The target is a polyketide cyclase from Aeromicrobium.

Target sequence: MLVDGYQIESSLDRERLWAELVALETISQWSALEECTSTDSPLLEPTSSYVCKHHNGLHGVDATVEVTDFEEAECLALRTATPIADLEEKLVLTDHLGGSLVTYSVDATSDSFGPSATVWLHRHVSFVCEKLEQFANRELT

Starting minibinder sequence: RDRAVPSLVVDVDNGRFEPYNLPDDIDEDAVRALFREYLPEIRANAGDREAQREIVLRFKAEVRR

Here is the predicted structure of the unmutated complex.
Amino acid sequence: MLVDGYQIESSLDRERLWAELVALETISQWSALEECTSTDSPLLEPTSSYVCKHHNGLHGVDATVEVTDFEEAECLALRTATPIADLEEKLVLTDHLGGSLVTYSVDATSDSFGPSATVWLHRHVSFVCEKLEQFANRELT
Amino acid sequence: RDRAVPSLVVDVDNGRFEPYNLPDDIDEDAVRALFREYLPEIRANAGDREAQREIVLRFKAEVRR
């Protein structure tokens, strides 16, 4: 099991940031997930599953995503199964200086991990952190 | 492109980490000494993935101080 994480400061309070994080239409703006499909709801829901593409360099790979923790304005956790690895990702929101502190963490498991697996996870985390920082700090009108 | 994110990817099963883009003011030998202090707690929680993840996050937070 490989583990990494990162913290991001946002000027959005937890409730406002949460409303943006749980929208399926915007999930690609803060995560490695793209083209998530649900015919029933425009929002992420507790214990629900989705079919998505997961970013992996030039091409997305097929992924199934399960919501494994859903505490409104506090915690969102996703389990993502891909052909490369199984990911467990968590966002924890806490109050910080009138806004929020977003604590991102991930663990990854795979039967095919070799010596280069740490580079792969680092690149994944770098990709997510860049998007999440832009999303959490985008200009509000 | 290359937003060089400083990180420590921890391999809990093998009791090691790989540093990426550490700031110049971070002493890697000090980080390795600190990681050795966390290893007993990581190993004590084998089979509890969430507990091991939380221990790793505490280690990483202490490195950033």
């Amino acid at each position: 099991m490989l583990v990494d994480g990162y913290q991001i400061e946002s000027s959005l309070d937890r409730e406002r940031l949460w409303a943006e994080l749980v929208a399926l239409e915007t999930i690609s703006q803060w995560s490695a997930l793209e083209e998530c499909t649900s015919t029933d709801s425009p929002l992420l829901e507790p214990t629900s599953s989705y079919v998505c593409k997961h970013h992996n360099g030039l091409h997305g790979v097929d992924a199934t995503v399960e919501v494994t923790d859903f505490e409104e304005a506090e915690c969102l956790a996703l389990r993502t199964a891909t052909p490369i690895a199984d990911l467990e990702e968590k966002l924890v929101l806490t109050d910080h200086l009138g806004g929020s502190l977003v604590t991102y963490s991930v663990d990854a498991t795979s039967d095919s991990f070799g010596p280069s697996a740490t580079v792969w996870l680092h690149r994944h985390v770098s990709f997510v952190c860049e998007k999440l920082e832009q999303f959490a700090n985008r200009e509000l009108t | 492109r290359d937003r060089a994110v400083p990180s420590l990817v921890v391999d809990v099963d093998n009791g090691r980490f790989e540093p990426y883009n550490l700031p110049d003011d971070i002493d890697e030998d000090a980080v390795r000494a600190l990681f050795r202090e966390y290893l007993p707690e990581i190993r004590a929680n084998a089979g509890d993935r969430e507990a091991q993840r939380e221990i790793v996050l505490r280690f990483k937070a202490e490195v950033r101080r």

Every structure and every verdict on binding here came from a prediction rather than a measurement.

## Design 1: position 5

The first replacement was valine 5 to isoleucine, in a binder loop that rested against the target's Tyr6 and Ser126. With it in place, the target was predicted to be engaged better than by the starting design, and Ile5 was carried forward. Isoleucine touched the same residues. Its extra carbon may have filled the space more fully, but the contacts did not explain the gain.

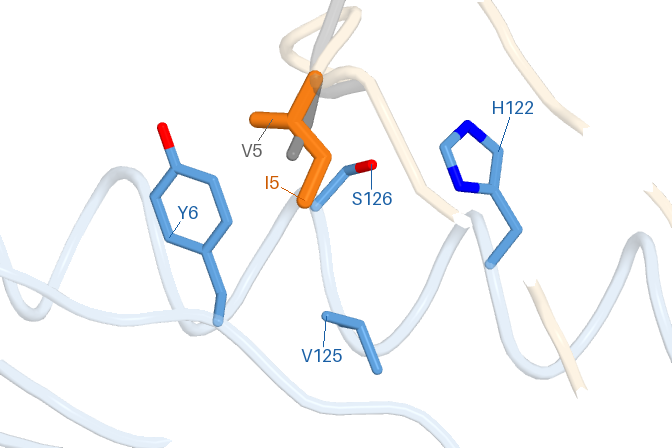
Valine 5 to isoleucine, with the old side chain in gray, the new one in orange, and target residues including Tyr6 and Ser126 in blue. Here and below, any dashes link polar atoms that lie close in one sampled model; some don't hold up in repeat predictions, and the text doesn't count them.

## Design 2: positions 50, 57 and 64

The binder's second helix received glutamate 50 to aspartate, leucine 57 to methionine and arginine 64 to phenylalanine. On the target, Glu50 had formed a salt bridge with Lys90, Leu57 had leaned on Ser105, and Arg64 had grazed Gln7. The modelled grip tightened, and all three were kept in the best design so far.

Met57 reached the target's Gly5 as well as Ser105. Asp50 lost the bridge and sat near the like-charged target Glu88, while Phe64 found no lasting partner. Flexible methionine covering the exposed backbone at a glycine was a plausible benefit, though it was never tested alone.

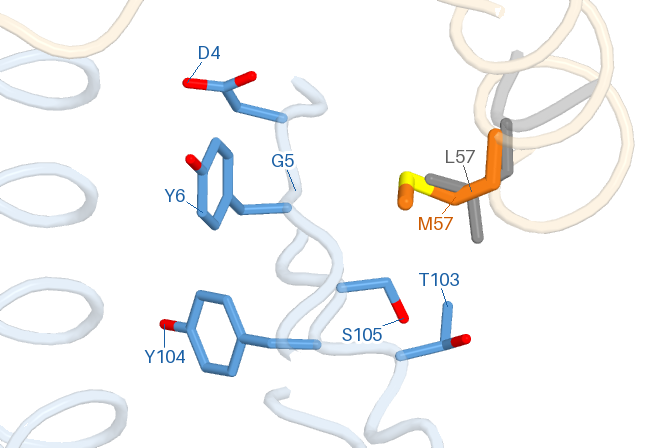
Leucine 57 to methionine, near the target's Gly5 and Ser105.

## Design 3: positions 5, 20 and 57

This design combined isoleucine 5 to histidine, tyrosine 20 to phenylalanine and methionine 57 to histidine. Ile5 had touched the target's Tyr6 and Ser126, and Met57 its Gly5 and Ser105. Tyr20, on the binder's second strand, had lain against target Thr118, Val119 and His122, hydrogen bonding to Thr118 and the Val119 backbone. The replacements weakened predicted binding and were dropped.

Phe20 retained the packing but, lacking a hydroxyl, lost the hydrogen bonds. His57 only brushed target Ser105, and His5 exchanged target Ser126 for Cys129. Any of these could have contributed.

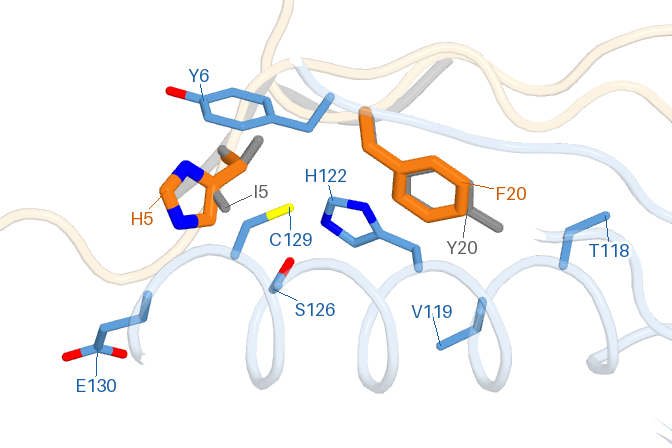
Isoleucine 5 to histidine and tyrosine 20 to phenylalanine, with the target's Tyr6, Thr118, Val119 and His122.

## Design 4: positions 7, 13 and 49

Next came serine 7 to alanine, aspartate 13 to asparagine and arginine 49 to asparagine. Ser7, on the first strand, had hydrogen bonded to target His122, and the loop residue Asp13 to the target's Met1 backbone. Helical Arg49 had touched Met1 and paired with target Asp107. Set against the best design so far, this was an equivalent binder in the prediction and was not adopted. Those polar links all vanished, although Asn49 still touched Met1, suggesting that they were dispensable.

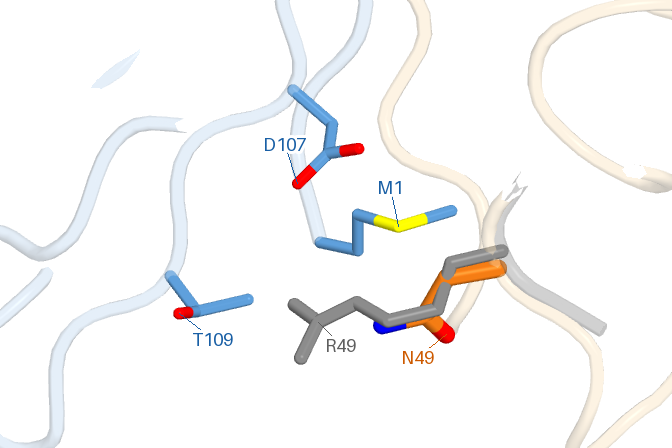
Arginine 49 to asparagine, beside the target's Met1 and Asp107.

## Design 5: positions 9, 21 and 56

The replacements were valine 9 to phenylalanine, asparagine 21 to phenylalanine and valine 56 to glycine. Val9, on the first strand, had nestled among the target's Asp4, Thr118, Leu121 and His122. Asn21, in a loop, had hydrogen bonded to that histidine, and helical Val56 had covered target Val3. Predicted affinity declined steeply, and the design was discarded.

The binder could not be placed reliably, so no new contacts could be read. Phenylalanine may have overcrowded the Val9 site, and glycine may have removed packing and destabilized the helix.

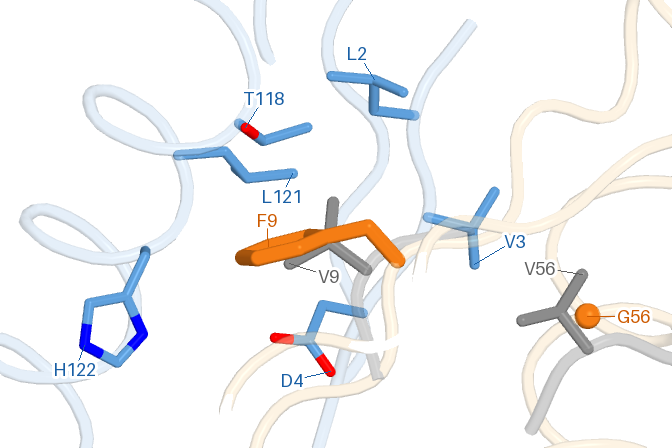
Valine 9 to phenylalanine and valine 56 to glycine, with the target's Val3, Asp4, Leu121 and His122.

## Design 6: position 60

Lysine 60 to arginine altered a second-helix residue that had lain over the target's Asp4 and Gly5, forming a salt bridge with Asp4. As I read the prediction, this was a non-event for binding, and lysine stayed. Arg60 preserved the bridge and added a hydrogen bond to the Gly5 backbone. Losses elsewhere, including binder Met57's contact with Gly5, may have offset that addition.

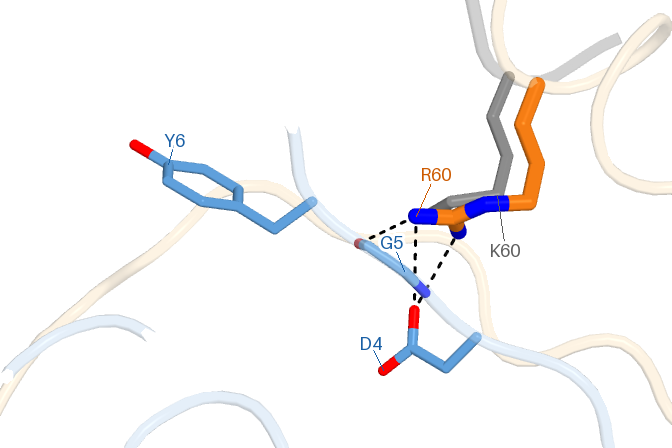
Lysine 60 to arginine, beside the target's Asp4, Gly5 and Tyr6.

## Design 7: position 5

Isoleucine 5 to valine restored the original loop residue where isoleucine had touched the target's Tyr6 and Ser126. With valine back, the target was predicted to be engaged about as well as by the best design so far, which retained Ile5. The contacts were again unchanged. Isoleucine's earlier advantage may therefore have been modest or dependent on the surrounding sequence.

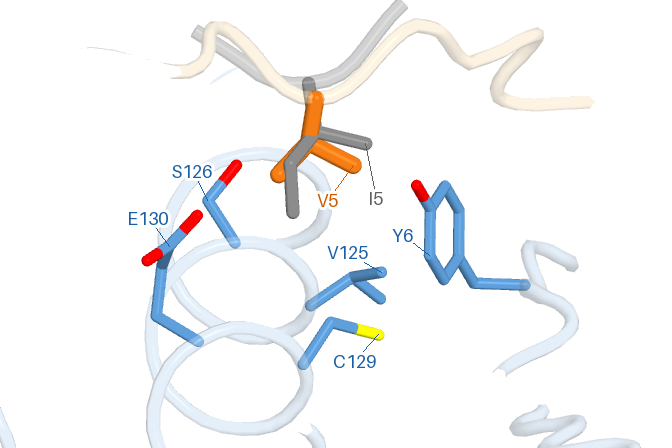
Isoleucine 5 to valine, near the target's Tyr6 and Ser126.

## Design 8: positions 1 and 53

Arginine 1 to histidine accompanied arginine 53 to alanine. Terminal Arg1 had only skimmed target Glu130, whereas Arg53 had stretched from the second helix across the target's Val3, Ser105 and Val106 to pair with Asp107. The computed grip neither tightened nor loosened appreciably, and neither replacement was kept.

His1 had no stable partner, and Ala53 touched only Val3. Arg53 had also been close to the target's positive Lys90, so repulsion may have cancelled part of its apparent value.

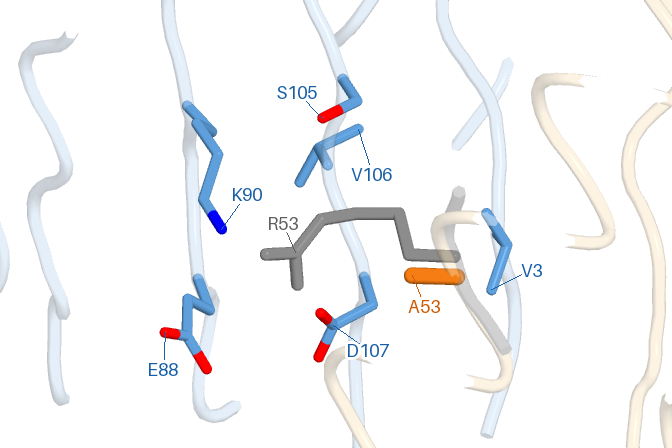
Arginine 53 to alanine, with the target's Val3, Lys90, Ser105 and Asp107.

## Design 9: positions 7 and 60

Serine 7 to isoleucine and lysine 60 to glutamate changed the binder residues that had hydrogen bonded to target His122 and bridged to target Asp4, respectively. Together they weakened predicted binding and were rejected.

Ile7 lay against the target's His122, Val125 and Ser126, while binder Ile5 lost touch with Ser126. Glu60 bonded to the target's Gly5 backbone but brought negative charge beside Asp4. That repulsion was a likely cost, although Ile7 could have shared the blame.

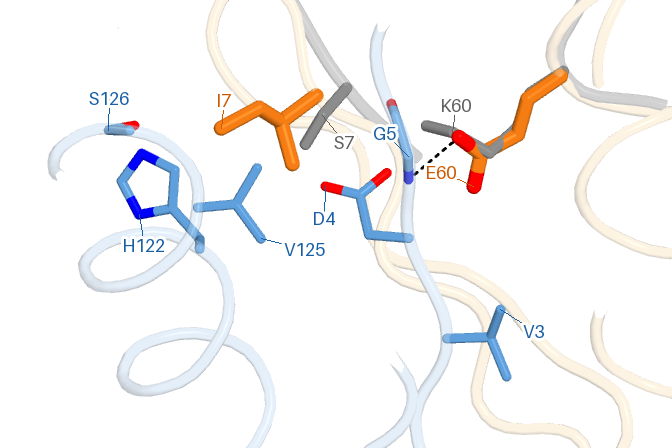
Lysine 60 to glutamate and serine 7 to isoleucine, with the target's Asp4, Gly5, His122 and Ser126.

## Design 10: positions 13, 53 and 60

This design joined aspartate 13 to valine, arginine 53 to tyrosine and lysine 60 to leucine. The old residues had made polar links to the target's Met1 backbone, Asp107 and Asp4, respectively. Against the best design so far, it was a far weaker predicted binder and was set aside.

No trustworthy arrangement of the complex emerged to explain why. Each position accepted other replacements, so the trouble may have been these particular hydrophobic side chains, or removing three charges at once.

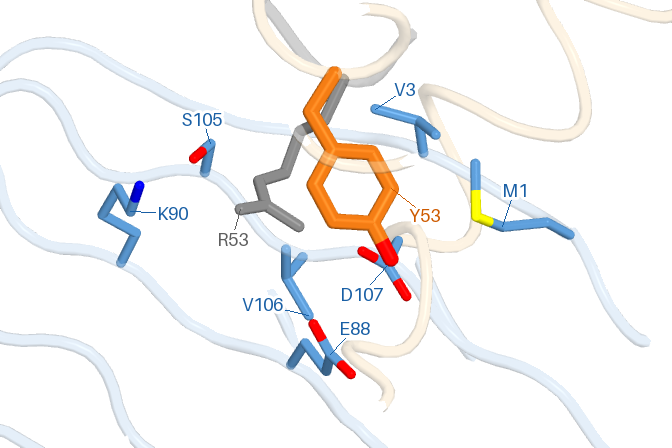
Arginine 53 to tyrosine, laid onto the earlier design's pose, near the target's Val3, Ser105 and Asp107.

## Design 11: positions 53 and 56

Arginine 53 to threonine and valine 56 to tyrosine lay one helical turn apart. Both old residues had touched target Val3, with Arg53 also reaching Ser105, Val106 and Asp107. Predicted affinity showed no real departure from the best design so far, which stood unchanged.

Thr53 made only glancing contact, but Tyr56 spread over the target's Val3, Asp4 and Gly5, hydrogen bonding to Asp4 and the Gly5 backbone. A large ring apparently fitted here, without a net benefit in this pairing.

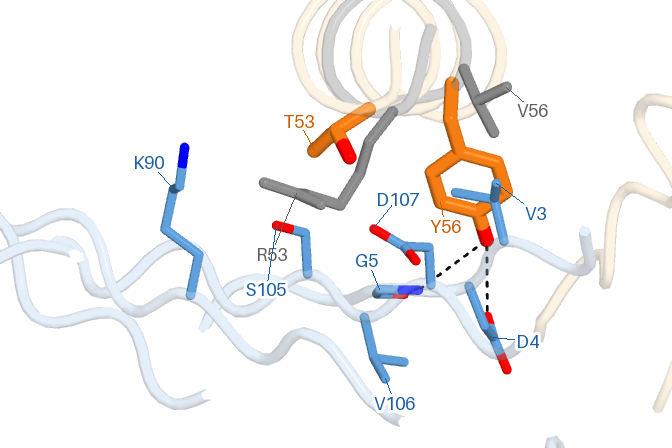
Arginine 53 to threonine and valine 56 to tyrosine, with the target's Val3, Asp4, Gly5 and Asp107.

## Design 12: positions 5, 18 and 53

The replacements were isoleucine 5 to leucine, glutamate 18 to proline and arginine 53 to alanine. Ile5 had met target Tyr6 and Ser126, second-strand Glu18 had touched target Thr118, and Arg53 had bridged to target Asp107. I read the prediction as a large loss for binding, and none was retained.

Leu5 shifted to target Tyr6 and Gln7. Pro18 still touched Thr118, but binder Tyr20 lost its packing against target Thr118 and His122. Since Ala53 had been tolerated earlier, suspicion fell on the other two, especially proline, which lacks a backbone hydrogen bond donor and may have distorted the strand.

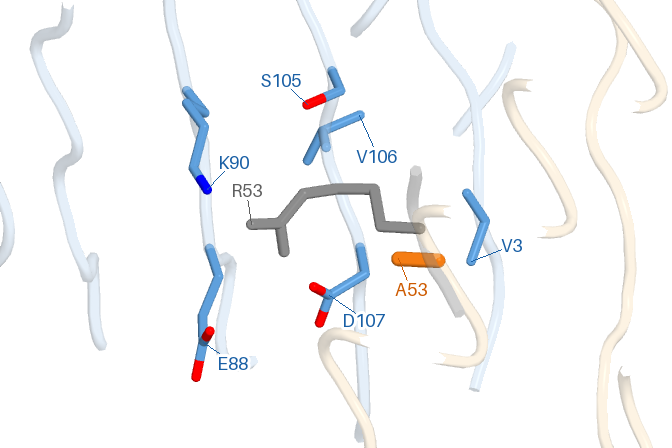
Arginine 53 to alanine, near the target's Val3, Ser105 and Asp107.

## Design 13: position 12

Valine 12 to serine changed a loop residue that had held the target's Met1 through packing and a hydrogen bond between backbones. With serine in place, modelled engagement roughly matched the best design so far, and valine remained. Ser12 kept the backbone link and traded packing for another hydrogen bond to Met1, suggesting that the side chain's identity mattered little.

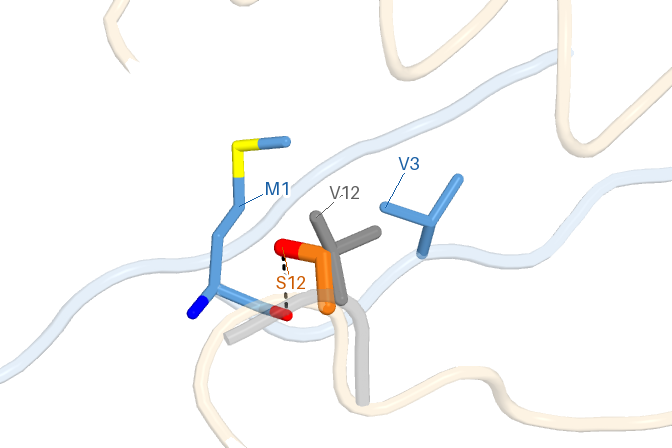
Valine 12 to serine, beside the target's Met1 and Val3.

## Design 14: positions 8 and 21

Leucine 8 to methionine came with asparagine 21 to serine. First-strand Leu8 had scarcely reached the target's Val3 and Asp4, while Asn21 had hydrogen bonded to its His122. The predicted grip loosened, and both were dropped. Met8 remained peripheral, and Ser21 lost steady contact with the target. Serine was probably too short to reach the histidine, although an effect of Met8 could not be excluded.

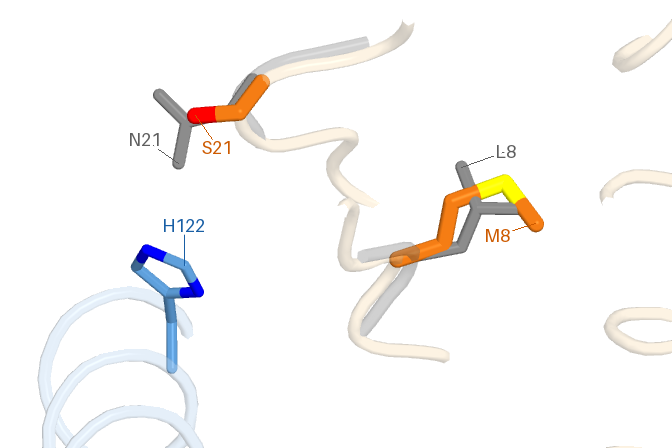
Leucine 8 to methionine and asparagine 21 to serine, with the target's His122.

## Design 15: positions 18 and 60

Glutamate 18 to lysine was paired with lysine 60 to arginine. Glu18 had rested on target Thr118, and Lys60 on target Asp4 and Gly5. The pair left predicted binding essentially as it was and was not adopted. Arg60 behaved as in design 6, and Lys18 still touched Thr118, so the sign of the charge at position 18 seemed unimportant.

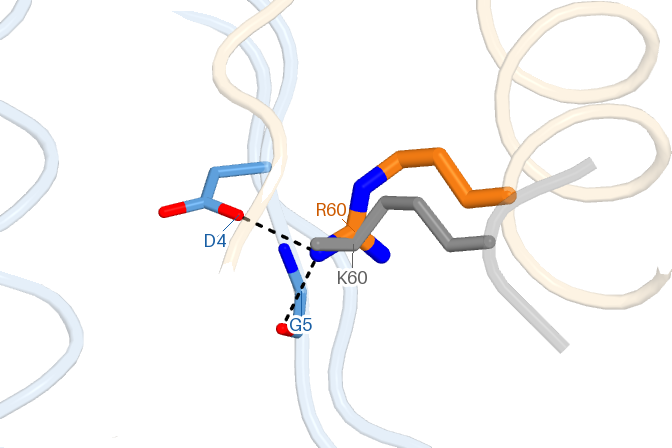
Lysine 60 to arginine, beside the target's Asp4 and Gly5.

## Design 16: positions 4 and 60

Alanine 4 to proline came with lysine 60 to glutamine. Ala4, in the binder's opening loop, had made no consistent contact, while Lys60 had bridged to target Asp4. Set against the best design so far, this was a stronger predicted binder, and both replacements were kept.

Gln60 hydrogen bonded to Asp4. Pro4 stayed off the target, but binder Pro6 now lay against target Tyr6. Proline may have stiffened the loop in a useful shape, though the two replacements were not tested separately.

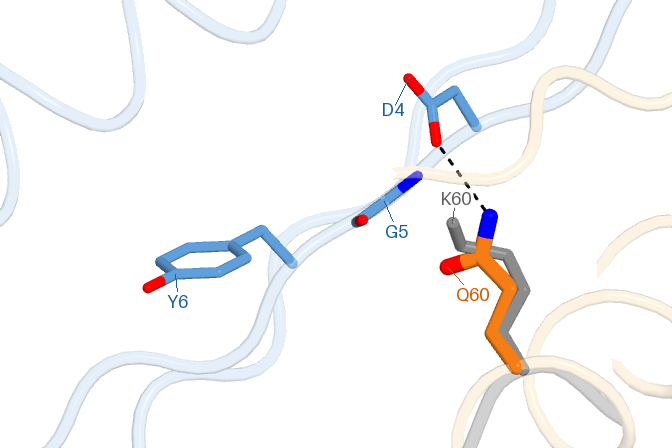
Lysine 60 to glutamine, near the target's Asp4, Gly5 and Tyr6.

## What the target wanted from a binder

Design 16 was the best overall, with a confidently modelled interface and far better predicted binding than the start. It carried Pro4, Ile5, Asp50, Met57, Gln60 and Phe64.

Final sequence: RDRPIPSLVVDVDNGRFEPYNLPDDIDEDAVRALFREYLPEIRANAGDRDAQREIVMRFQAEVFR

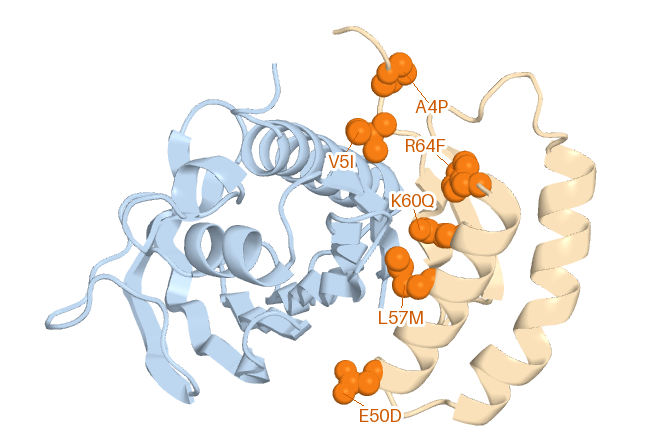
The final complex, with the target in pale blue, the binder in pale orange, and side chains that differ from the start as orange spheres.

The predictions favored a binder that paired the backbones of its Val10 and Val12 with the target's Val3 and Met1. Facing the target helix around Thr118 and His122, they favored compact Val9, the ring and hydroxyl of Tyr20, and the amide of Asn21. The best design also had a branched hydrophobic residue at binder position 5 in a proline-rich loop, flexible methionine at 57, and a hydrogen bond donor at 60, which needed no positive charge. Binder positions 12, 49 and 53 tolerated smaller side chains.

The predictions argued against bulk at binder position 9, proline in the second strand, a shortened side chain at 21, glycine at 56, negative charge facing target Asp4, and making several polar contacts hydrophobic together. Most of these preferences were inferred from combined replacements, so the share of each residue remained uncertain.